# Side-chain swaps in a minibinder against a DUF600 protein

A protein surface that mixes oily side chains with charged and polar groups poses two problems at once. A partner must cover the nonpolar patches closely, and it must compensate the polar groups that lose their water in the process. The site considered here, on a DUF600 domain-containing protein from Eubacteriales, presented such a mixture across helices, strands and loops.

Target sequence, possibly one domain of the protein: MYNITQEMKNKIQEMDEKIFKQWDYLKKAIPRIIHWSKKNNCKIYNIECVAQFGMSVDIYIFYKTDKELNIYKESNIIDLTKEAVMNILTEIGYVEEFNDKVRFSFDSDENVQRKYLGNYGLRLHDD

Starting minibinder of 88 residues: MEEIIEELSENPKKFNKAADELVEKLEETGKSFEELLEVLKKEGVSPEYLEMLKEEQKKDPKNGFFNGLRKYAVPLGYEILLEILEKV

Predicted structure:
Amino acid sequence: MYNITQEMKNKIQEMDEKIFKQWDYLKKAIPRIIHWSKKNNCKIYNIECVAQFGMSVDIYIFYKTDKELNIYKESNIIDLTKEAVMNILTEIGYVEEFNDKVRFSFDSDENVQRKYLGNYGLRLHDD
Amino acid sequence: MEEIIEELSENPKKFNKAADELVEKLEETGKSFEELLEVLKKEGVSPEYLEMLKEEQKKDPKNGFFNGLRKYAVPLGYEILLEILEKV
């Protein structure tokens, strides 16, 4: 069991505040990303954001079906979606305050249901 | 332990795998959501992380808490997850 000094507690608290602020931005971004996807006929079924080291973030975008995912991968929709997400993160101030280190992953809800029995958390860690 | 934590911090895939193994072991204990939250609170996890985990639980009553632990594993830290497992 570690003995946590006051200095370590202060560093942990400072990091937590940055993570919570990062998460506040992401929560604001998600509705805008979903709205964009509906307007552009590439509706996102589910979106998950996972904090990573260095204040980077992994953004997982799930379409409803394998068919939709495959169609979008064969077109420029994946690139347009990445661009839209980055534009939204820039507009709300996230990129300026943190960074533009975002890793994208695209999958389908059908795959999550089939391979992970509906457990999105297991999908996020099986990269 | 400190060397292991530093190594894991420099390799996100190794960190994610190690954290996922701890979360799986926590799932296998069969402890309730409320019991695990109390352990987290006793170990000094901030109220804001606790609320984020509660939000995940509301979204998915079956898996949400554990998916939250996976999703927030980096900010929670490997050593906190390990201490929780040792206390349950």

All structures and binding effects described here were computed, and none was measured. Each trial altered the best design so far, called the reference, and was compared with it.

## Trial 1: Leu82Lys

The swap Leu82Lys, in the binder's sixth helix, was predicted to be deleterious. Leu82 had no steady contact with the target, yet the lysine variant could not be placed on it with confidence. Direct contacts therefore did not explain the result, although a charge replacing a nonpolar side chain may have disturbed the binder's own packing. The starting design remained the reference.

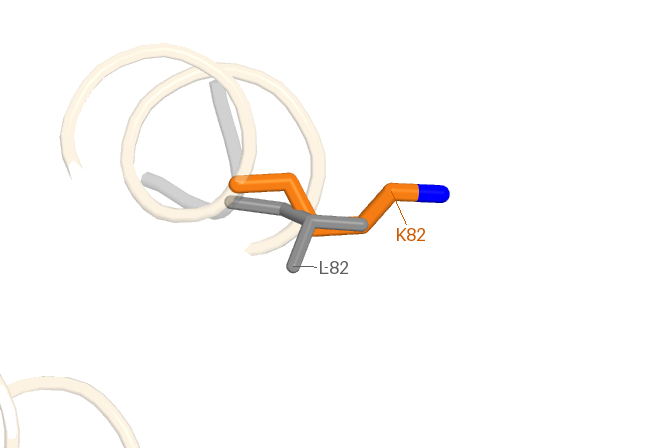
Leu82Lys, with the variant laid onto the earlier pose, shows the old side chain in gray and the new in orange, while target residues, blue in other close-ups, are too distant to be drawn. Each close-up shows one of several predicted models, with close polar atoms joined by dashes; a bond that most other predictions lack is treated as absent in the text.

## Trial 2: Phe15Glu

Phe15Glu, in the second helix, scored below the reference and was dropped. The binder's Phe15 had rested against target Phe53, whereas the glutamate variant gave no reliable model of the complex. A short acidic side chain was probably a poor neighbor for the electron-rich face of an aromatic ring.

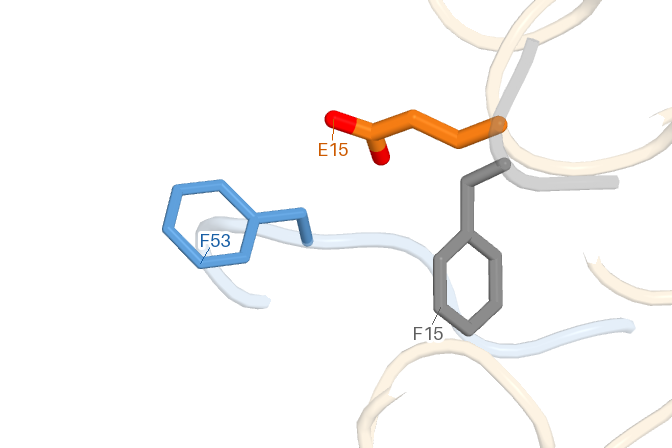
The binder's Phe15Glu swap is shown beside target Phe53.

## Trial 3: Asn67His

In the fifth helix, Asn67His was computed to be unfavorable and was not kept. Asn67 had formed a hydrogen bond to target Asn119 and lain against target Gly121. With histidine, the binder's placement became uncertain. Histidine can also form hydrogen bonds, so the likely difficulty was fitting a larger, rigid ring where a compact amide had approached the target backbone.

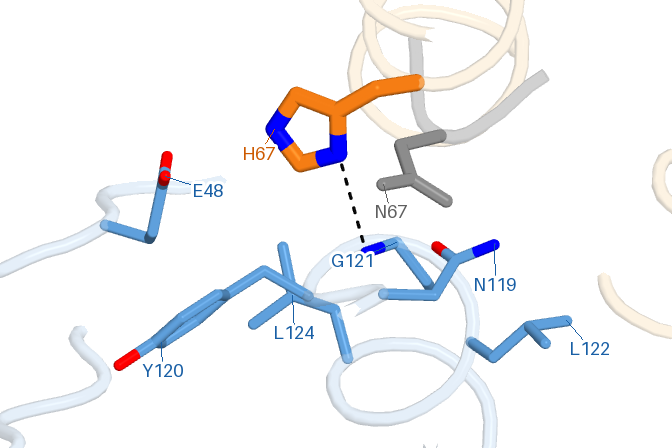
Asn67His is shown with target Glu48, Asn119, Tyr120, Gly121, Leu122 and Leu124.

## Trial 4: Leu76Ser and Glu79Ile

Two swaps in the sixth helix, Leu76Ser and Glu79Ile, were together predicted to be beneficial. Leu76 had lacked a steady partner, but Ser76 hydrogen-bonded to target Asp16 through both backbone and side chain. Near the start of a helix, a free backbone NH and a hydroxyl can jointly hold a carboxylate. Glu79 had leaned on target Tyr2, while Ile79 only grazed target Ile12.

The whole binder also shifted. Its Glu2 reached target Met8 and its Asn63 gained a hydrogen bond to target Asn119, but its Tyr49 left target Asp16, its Arg70 left target Leu122, and its Glu48 approached the like charge of target Asp24. The serine bonds offered an attractive explanation, though neither swap was tested alone. Both were carried into the new reference.

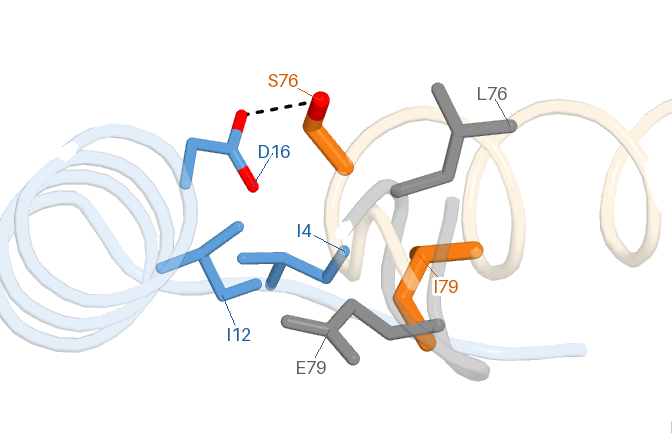
Leu76Ser and Glu79Ile are shown with target Ile4, Ile12 and Asp16, the old binder laid onto the new pose.

## Trial 5: Asn67Gly

Asn67Gly scored below the new reference and was set aside. Removing the side chain removed its hydrogen bond to target Asn119 and left only a glancing contact with target Gly121. Like charges also drew together, binder Lys13 near target Arg103 and binder Glu56 near target Glu48. Since both a larger and a smaller residue had fared worse, asparagine appeared to supply a suitable reach and polarity for this edge of the site.

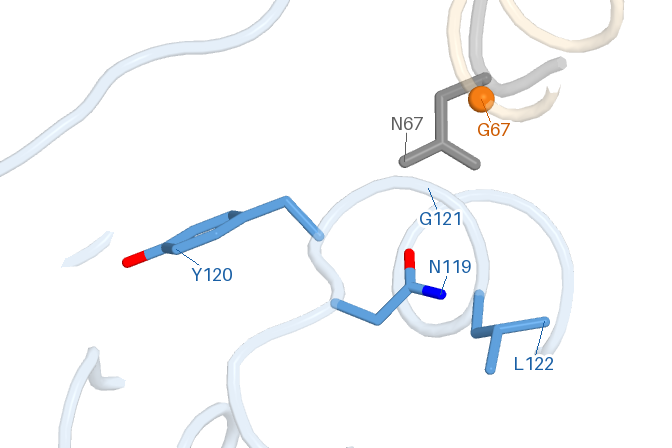
Asn67Gly is shown with target Asn119, Tyr120, Gly121 and Leu122.

## Trial 6: Phe15Tyr

Adding a hydroxyl through Phe15Tyr was computed to be unfavorable, and the reference stood. The ring still met target Phe53, but other contacts moved. Binder Val74 and Pro75 gained target Ile19, while binder Asn16 lost its backbone hydrogen bond to target His125, and contacts with target Met8 and Phe20 lapsed. Accommodating the hydroxyl may have cost more elsewhere than it returned.

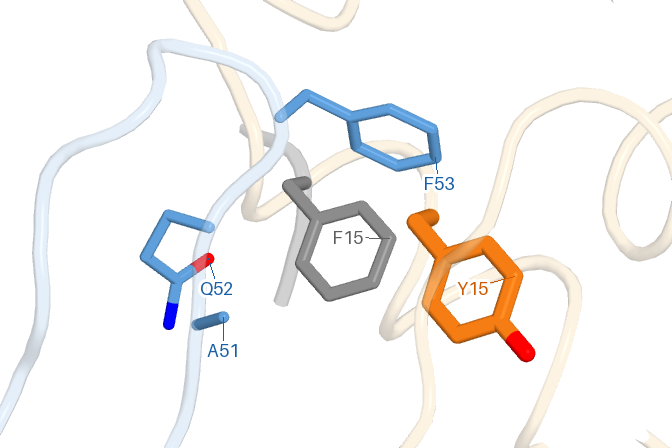
Phe15Tyr is shown near target Ala51, Gln52 and Phe53.

## Trial 7: Lys71Tyr

Lys71Tyr, in the fifth helix, was predicted to be strongly deleterious and was discarded. The lysine had engaged a target strand through a salt bridge with Glu48, packing against Val50 and a backbone-to-backbone hydrogen bond with Ala51. Tyrosine instead lay against target Gly121 and Leu124 and hydrogen-bonded to the Gly121 backbone. These new contacts apparently could not replace the charge pair and the hold on the strand.

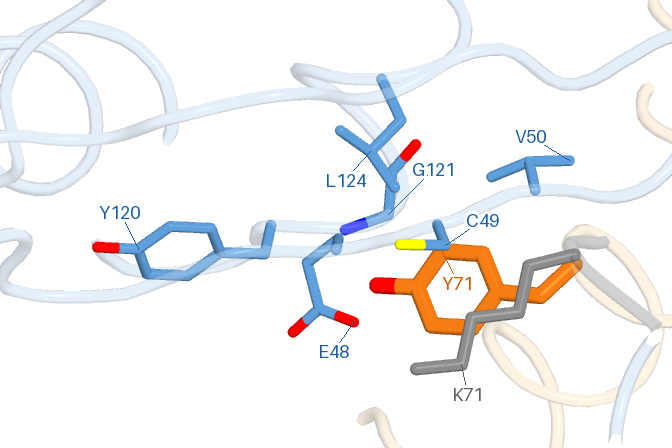
Lys71Tyr is shown among target Glu48, Cys49, Val50, Tyr120, Gly121 and Leu124.

## Trial 8: Val74His

Val74His, in the loop between the fifth and sixth helices, scored below the reference. Valine had touched target Phe20, whereas histidine met target Ile19 and Phe53. Binder Ser46 also lost target Phe20, and binder Asn63 lost its hydrogen bond to target Asn119. A polar imidazole probably suited these hydrocarbon surroundings less well than a small branched side chain, and valine was retained.

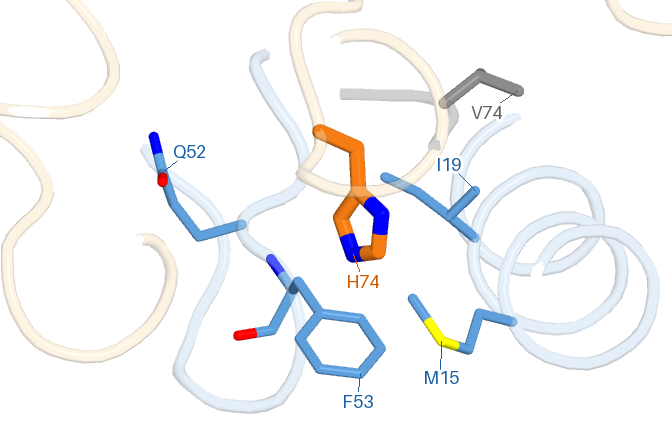
Val74His is shown with target Met15, Ile19, Gln52 and Phe53, the old binder laid onto the new pose.

## Trial 9: Ser76Thr

The swap Ser76Thr was predicted to be neutral. Threonine preserved the backbone and side-chain hydrogen bonds to target Asp16, although binder Ala73 lost contact with target Ala51. The shared hydroxyl seemed to be the useful feature, with the extra methyl group adding no evident advantage. Serine stayed in the reference.

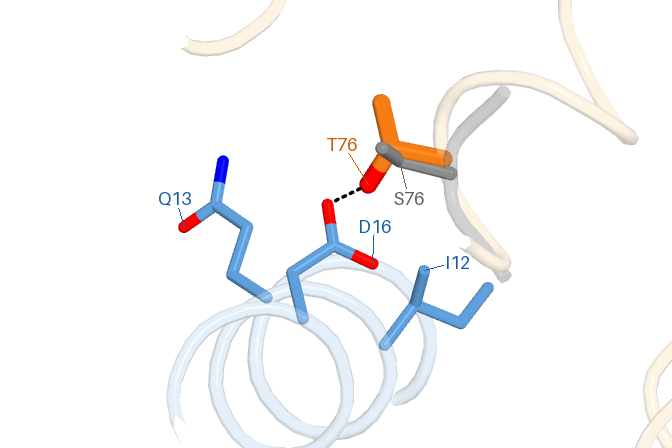
Ser76Thr is shown beside target Ile12, Gln13 and Asp16.

## Trial 10: Arg70Leu

Arg70Leu, in the fifth helix, was computed to be unfavorable and was not adopted. Arginine had lain along target Gly121 and His125, with a backbone hydrogen bond to the latter. Leucine kept only the packing against His125, and binder Asn16 lost its own backbone bond to that residue. A new hydrogen bond from binder Glu86 to target Tyr2 evidently did not compensate, suggesting that this region preferred the longer, polar side chain.

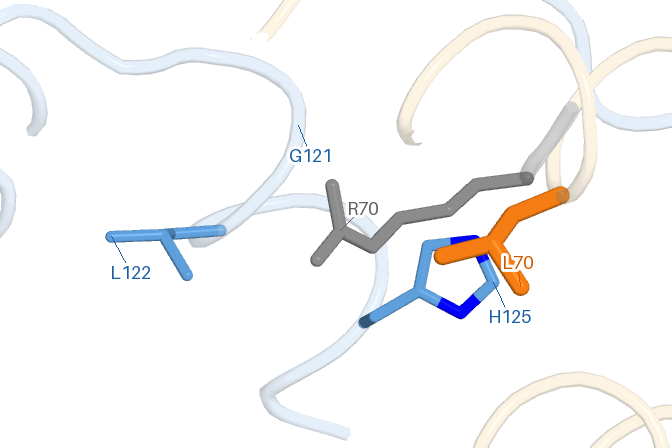
Arg70Leu is shown with target Gly121, Leu122 and His125.

## Trial 11: Lys71Glu

The charge reversal Lys71Glu scored far below the reference. No dependable pose emerged, so the new contacts could not be read, but the swap put an acid where lysine had paired with target Glu48. Repulsion was a reasonable inference. Together with the tyrosine result, this pointed to a need for positive charge at position 71, and lysine was kept.

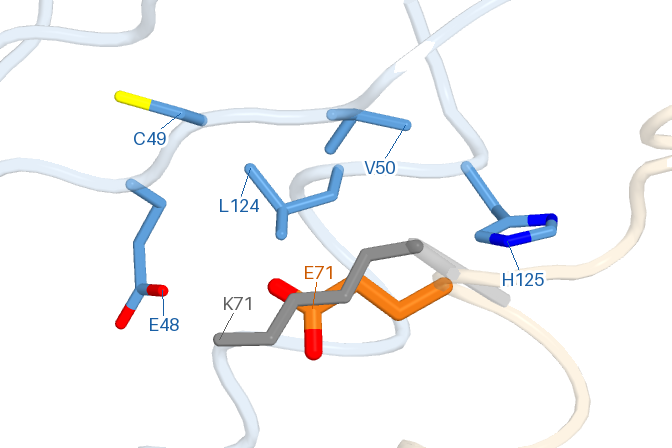
Lys71Glu is shown with target Glu48, Cys49, Val50, Leu124 and His125.

## Trial 12: Ala73Arg

In the loop after the fifth helix, Ala73Arg was predicted to be neutral. Alanine had touched target Ala51, Gln52 and Phe53. Arginine reached target Val50, kept Phe53 and hydrogen-bonded to Gln52. Meanwhile, binder Lys71 lost target Val50, and binder Glu48 and Met52 lost target Phe20. The position had room for a large residue, but gains and losses appeared to cancel, leaving the reference unchanged.

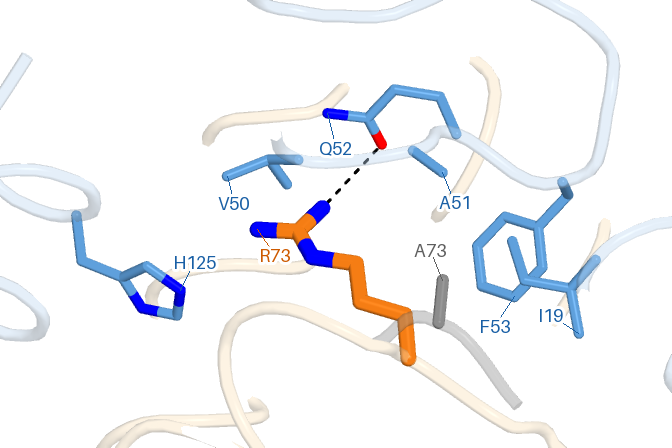
Ala73Arg is shown among target Ile19, Val50, Ala51, Gln52, Phe53 and His125.

## Trial 13: Ile5Arg and Pro75Lys

Ile5Arg in the first helix and Pro75Lys in the sixth were jointly computed to be highly unfavorable. Both original residues had nestled against target Met15 and Phe53, and the double variant could not be positioned reliably. Burying charges on this nonpolar patch would be expected to carry a heavy cost in lost hydration. The share due to each swap was unknown, and neither was kept.

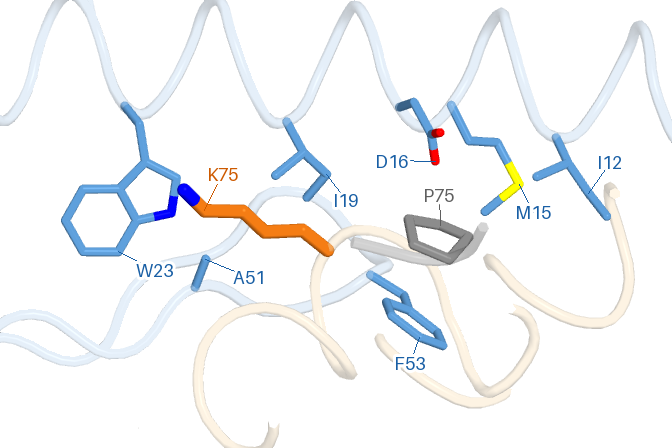
Pro75Lys is shown with target Ile12, Met15, Asp16, Ile19, Trp23, Ala51 and Phe53, the variant laid onto the earlier pose.

## Trial 14: Phe15Arg

Phe15Arg scored above the reference and was carried forward. Arginine maintained the contact with target Phe53. Elsewhere, binder Lys71 gained target Trp23 and Leu124, and binder Val74 gained target Asp16, although binder Arg70 let go of target His125 and binder Asn63 lost its hydrogen bond to target Asn119.

A flat, positive guanidinium group can associate with an aromatic face through a cation–π interaction. That possibility fitted the poorer results with negative glutamate and neutral tyrosine, though the rearranged contacts may also have contributed.

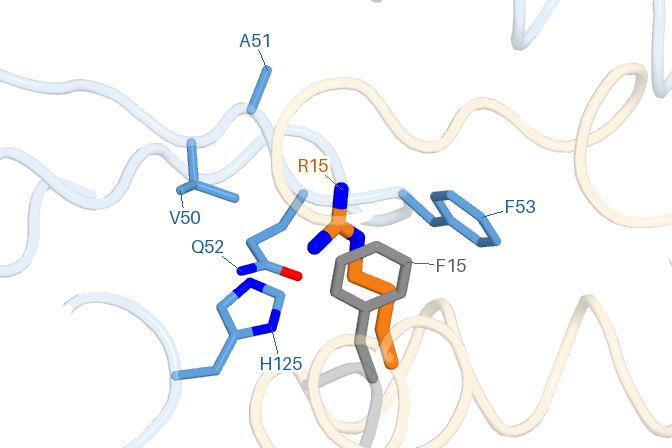
Phe15Arg is shown with target Val50, Ala51, Gln52, Phe53 and His125.

## Trial 15: Ala73Leu

Ala73Leu was computed to be favorable and joined the reference. By this stage, Ala73 only brushed target Phe53. Leucine settled against that ring, and binder Lys71 gained a contact with target Cys49. The larger nonpolar side chain probably filled a gap. Arginine's neutral result suggested that size alone was insufficient, although it had been tested in an earlier reference.

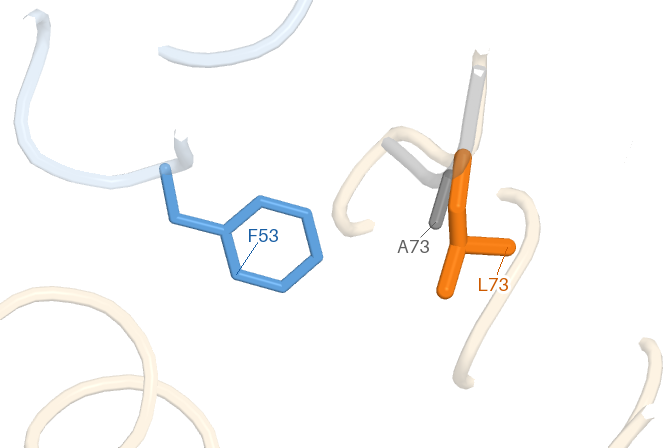
Ala73Leu is shown next to target Phe53.

## Trial 16: Pro75Leu

At the start of the sixth helix, Pro75Leu was predicted to be deleterious. Proline had fitted against target Met15, Ile19 and Phe53. Leucine kept Met15 and Phe53 and added a backbone hydrogen bond to target Asp16, but both it and binder Val74 lost Ile19, and binder Lys71 lost target Cys49. Proline, which was retained, may have held the preceding loop in shape through its constrained backbone.

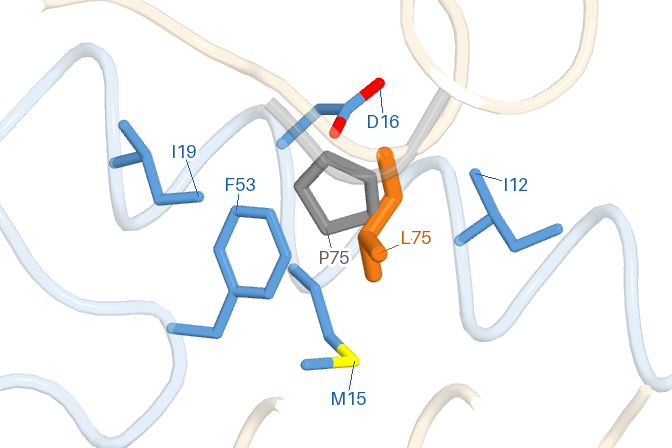
Pro75Leu is shown with target Ile12, Met15, Asp16, Ile19 and Phe53.

## Trial 17: Glu10Lys

Glu10Lys, in the first helix, scored about level with the reference and was not taken up. Neither residue made steady contact with the target. Reversing a charge seemed to matter little where the side chain had no partner across the interface.

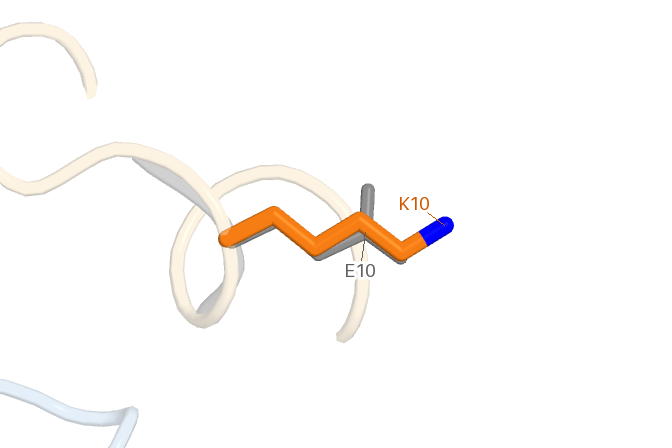
Glu10Lys is shown alone, with no target residue close enough to be drawn.

## Trial 18: Pro75Tyr

Pro75Tyr was computed to be unfavorable, so proline again remained. Tyrosine preserved the contacts with target Met15, Ile19 and Phe53, and added a backbone hydrogen bond to target Asp16 and a hydrogen bond to the Phe53 backbone. Only the contact between binder Lys71 and target Cys49 disappeared. The contacts explained this outcome poorly, but loss of proline's rigidity would fit both the leucine and tyrosine results.

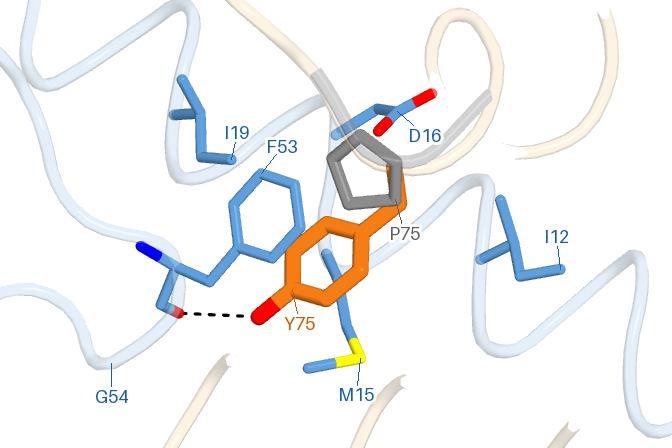
Pro75Tyr is shown among target Ile12, Met15, Asp16, Ile19, Phe53 and Gly54.

## The design with Phe15Arg, Ala73Leu, Leu76Ser and Glu79Ile

The best design was the reference established in trial 15. It scored far above the starting binder, and its interface was predicted with confidence.

Final sequence: MEEIIEELSENPKKRNKAADELVEKLEETGKSFEELLEVLKKEGVSPEYLEMLKEEQKKDPKNGFFNGLRKYLVPSGYIILLEILEKV

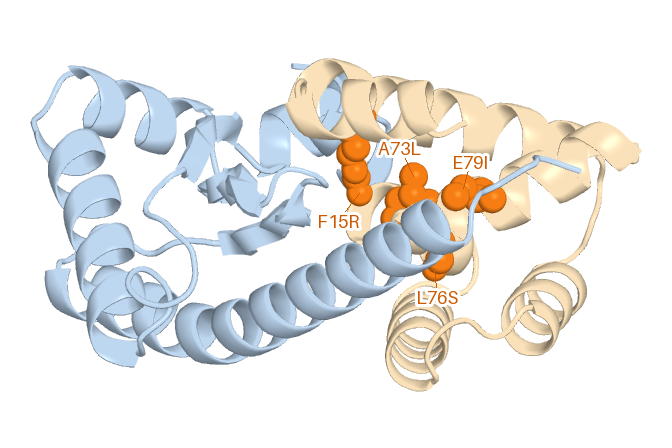
The final complex is shown with the target in pale blue, the binder in pale orange and the side chains changed by Phe15Arg, Ala73Leu, Leu76Ser and Glu79Ile as orange spheres.

## What the predictions favored

The center of the modelled interface was the binder's stretch from Lys71 to Ser76. The predictions strongly favored lysine at 71, whose charge paired with target Glu48 while it packed against target Trp23, Cys49 and Leu124. They favored nonpolar residues next: leucine at 73 against target Phe53, valine at 74 against target Ile19 and Phe20, and proline at 75 against target Met15, Ile19 and Phe53. At 76, serine and threonine served about equally as partners for target Asp16. Binder Ile5, Tyr49, Met52 and Ile79 extended the nonpolar cover, though their separate contributions were not isolated.

Around this center, polar side chains were preferred. Binder Asn67 hydrogen-bonded to target Asn119, binder Arg70 again lay against target His125 in the final model, and binder Arg15 both touched target Phe53 and hydrogen-bonded to His125.

The predictions disfavored removing the positive charge at 71, placing glutamate or tyrosine at 15, enlarging or deleting the side chain at 67, and putting leucine at 70. They also disfavored histidine at 74 and charges at 5 and 75 together. Replacing Pro75 was predicted to be deleterious even when it added hydrogen bonds, so extra contacts alone were no assurance of a better design.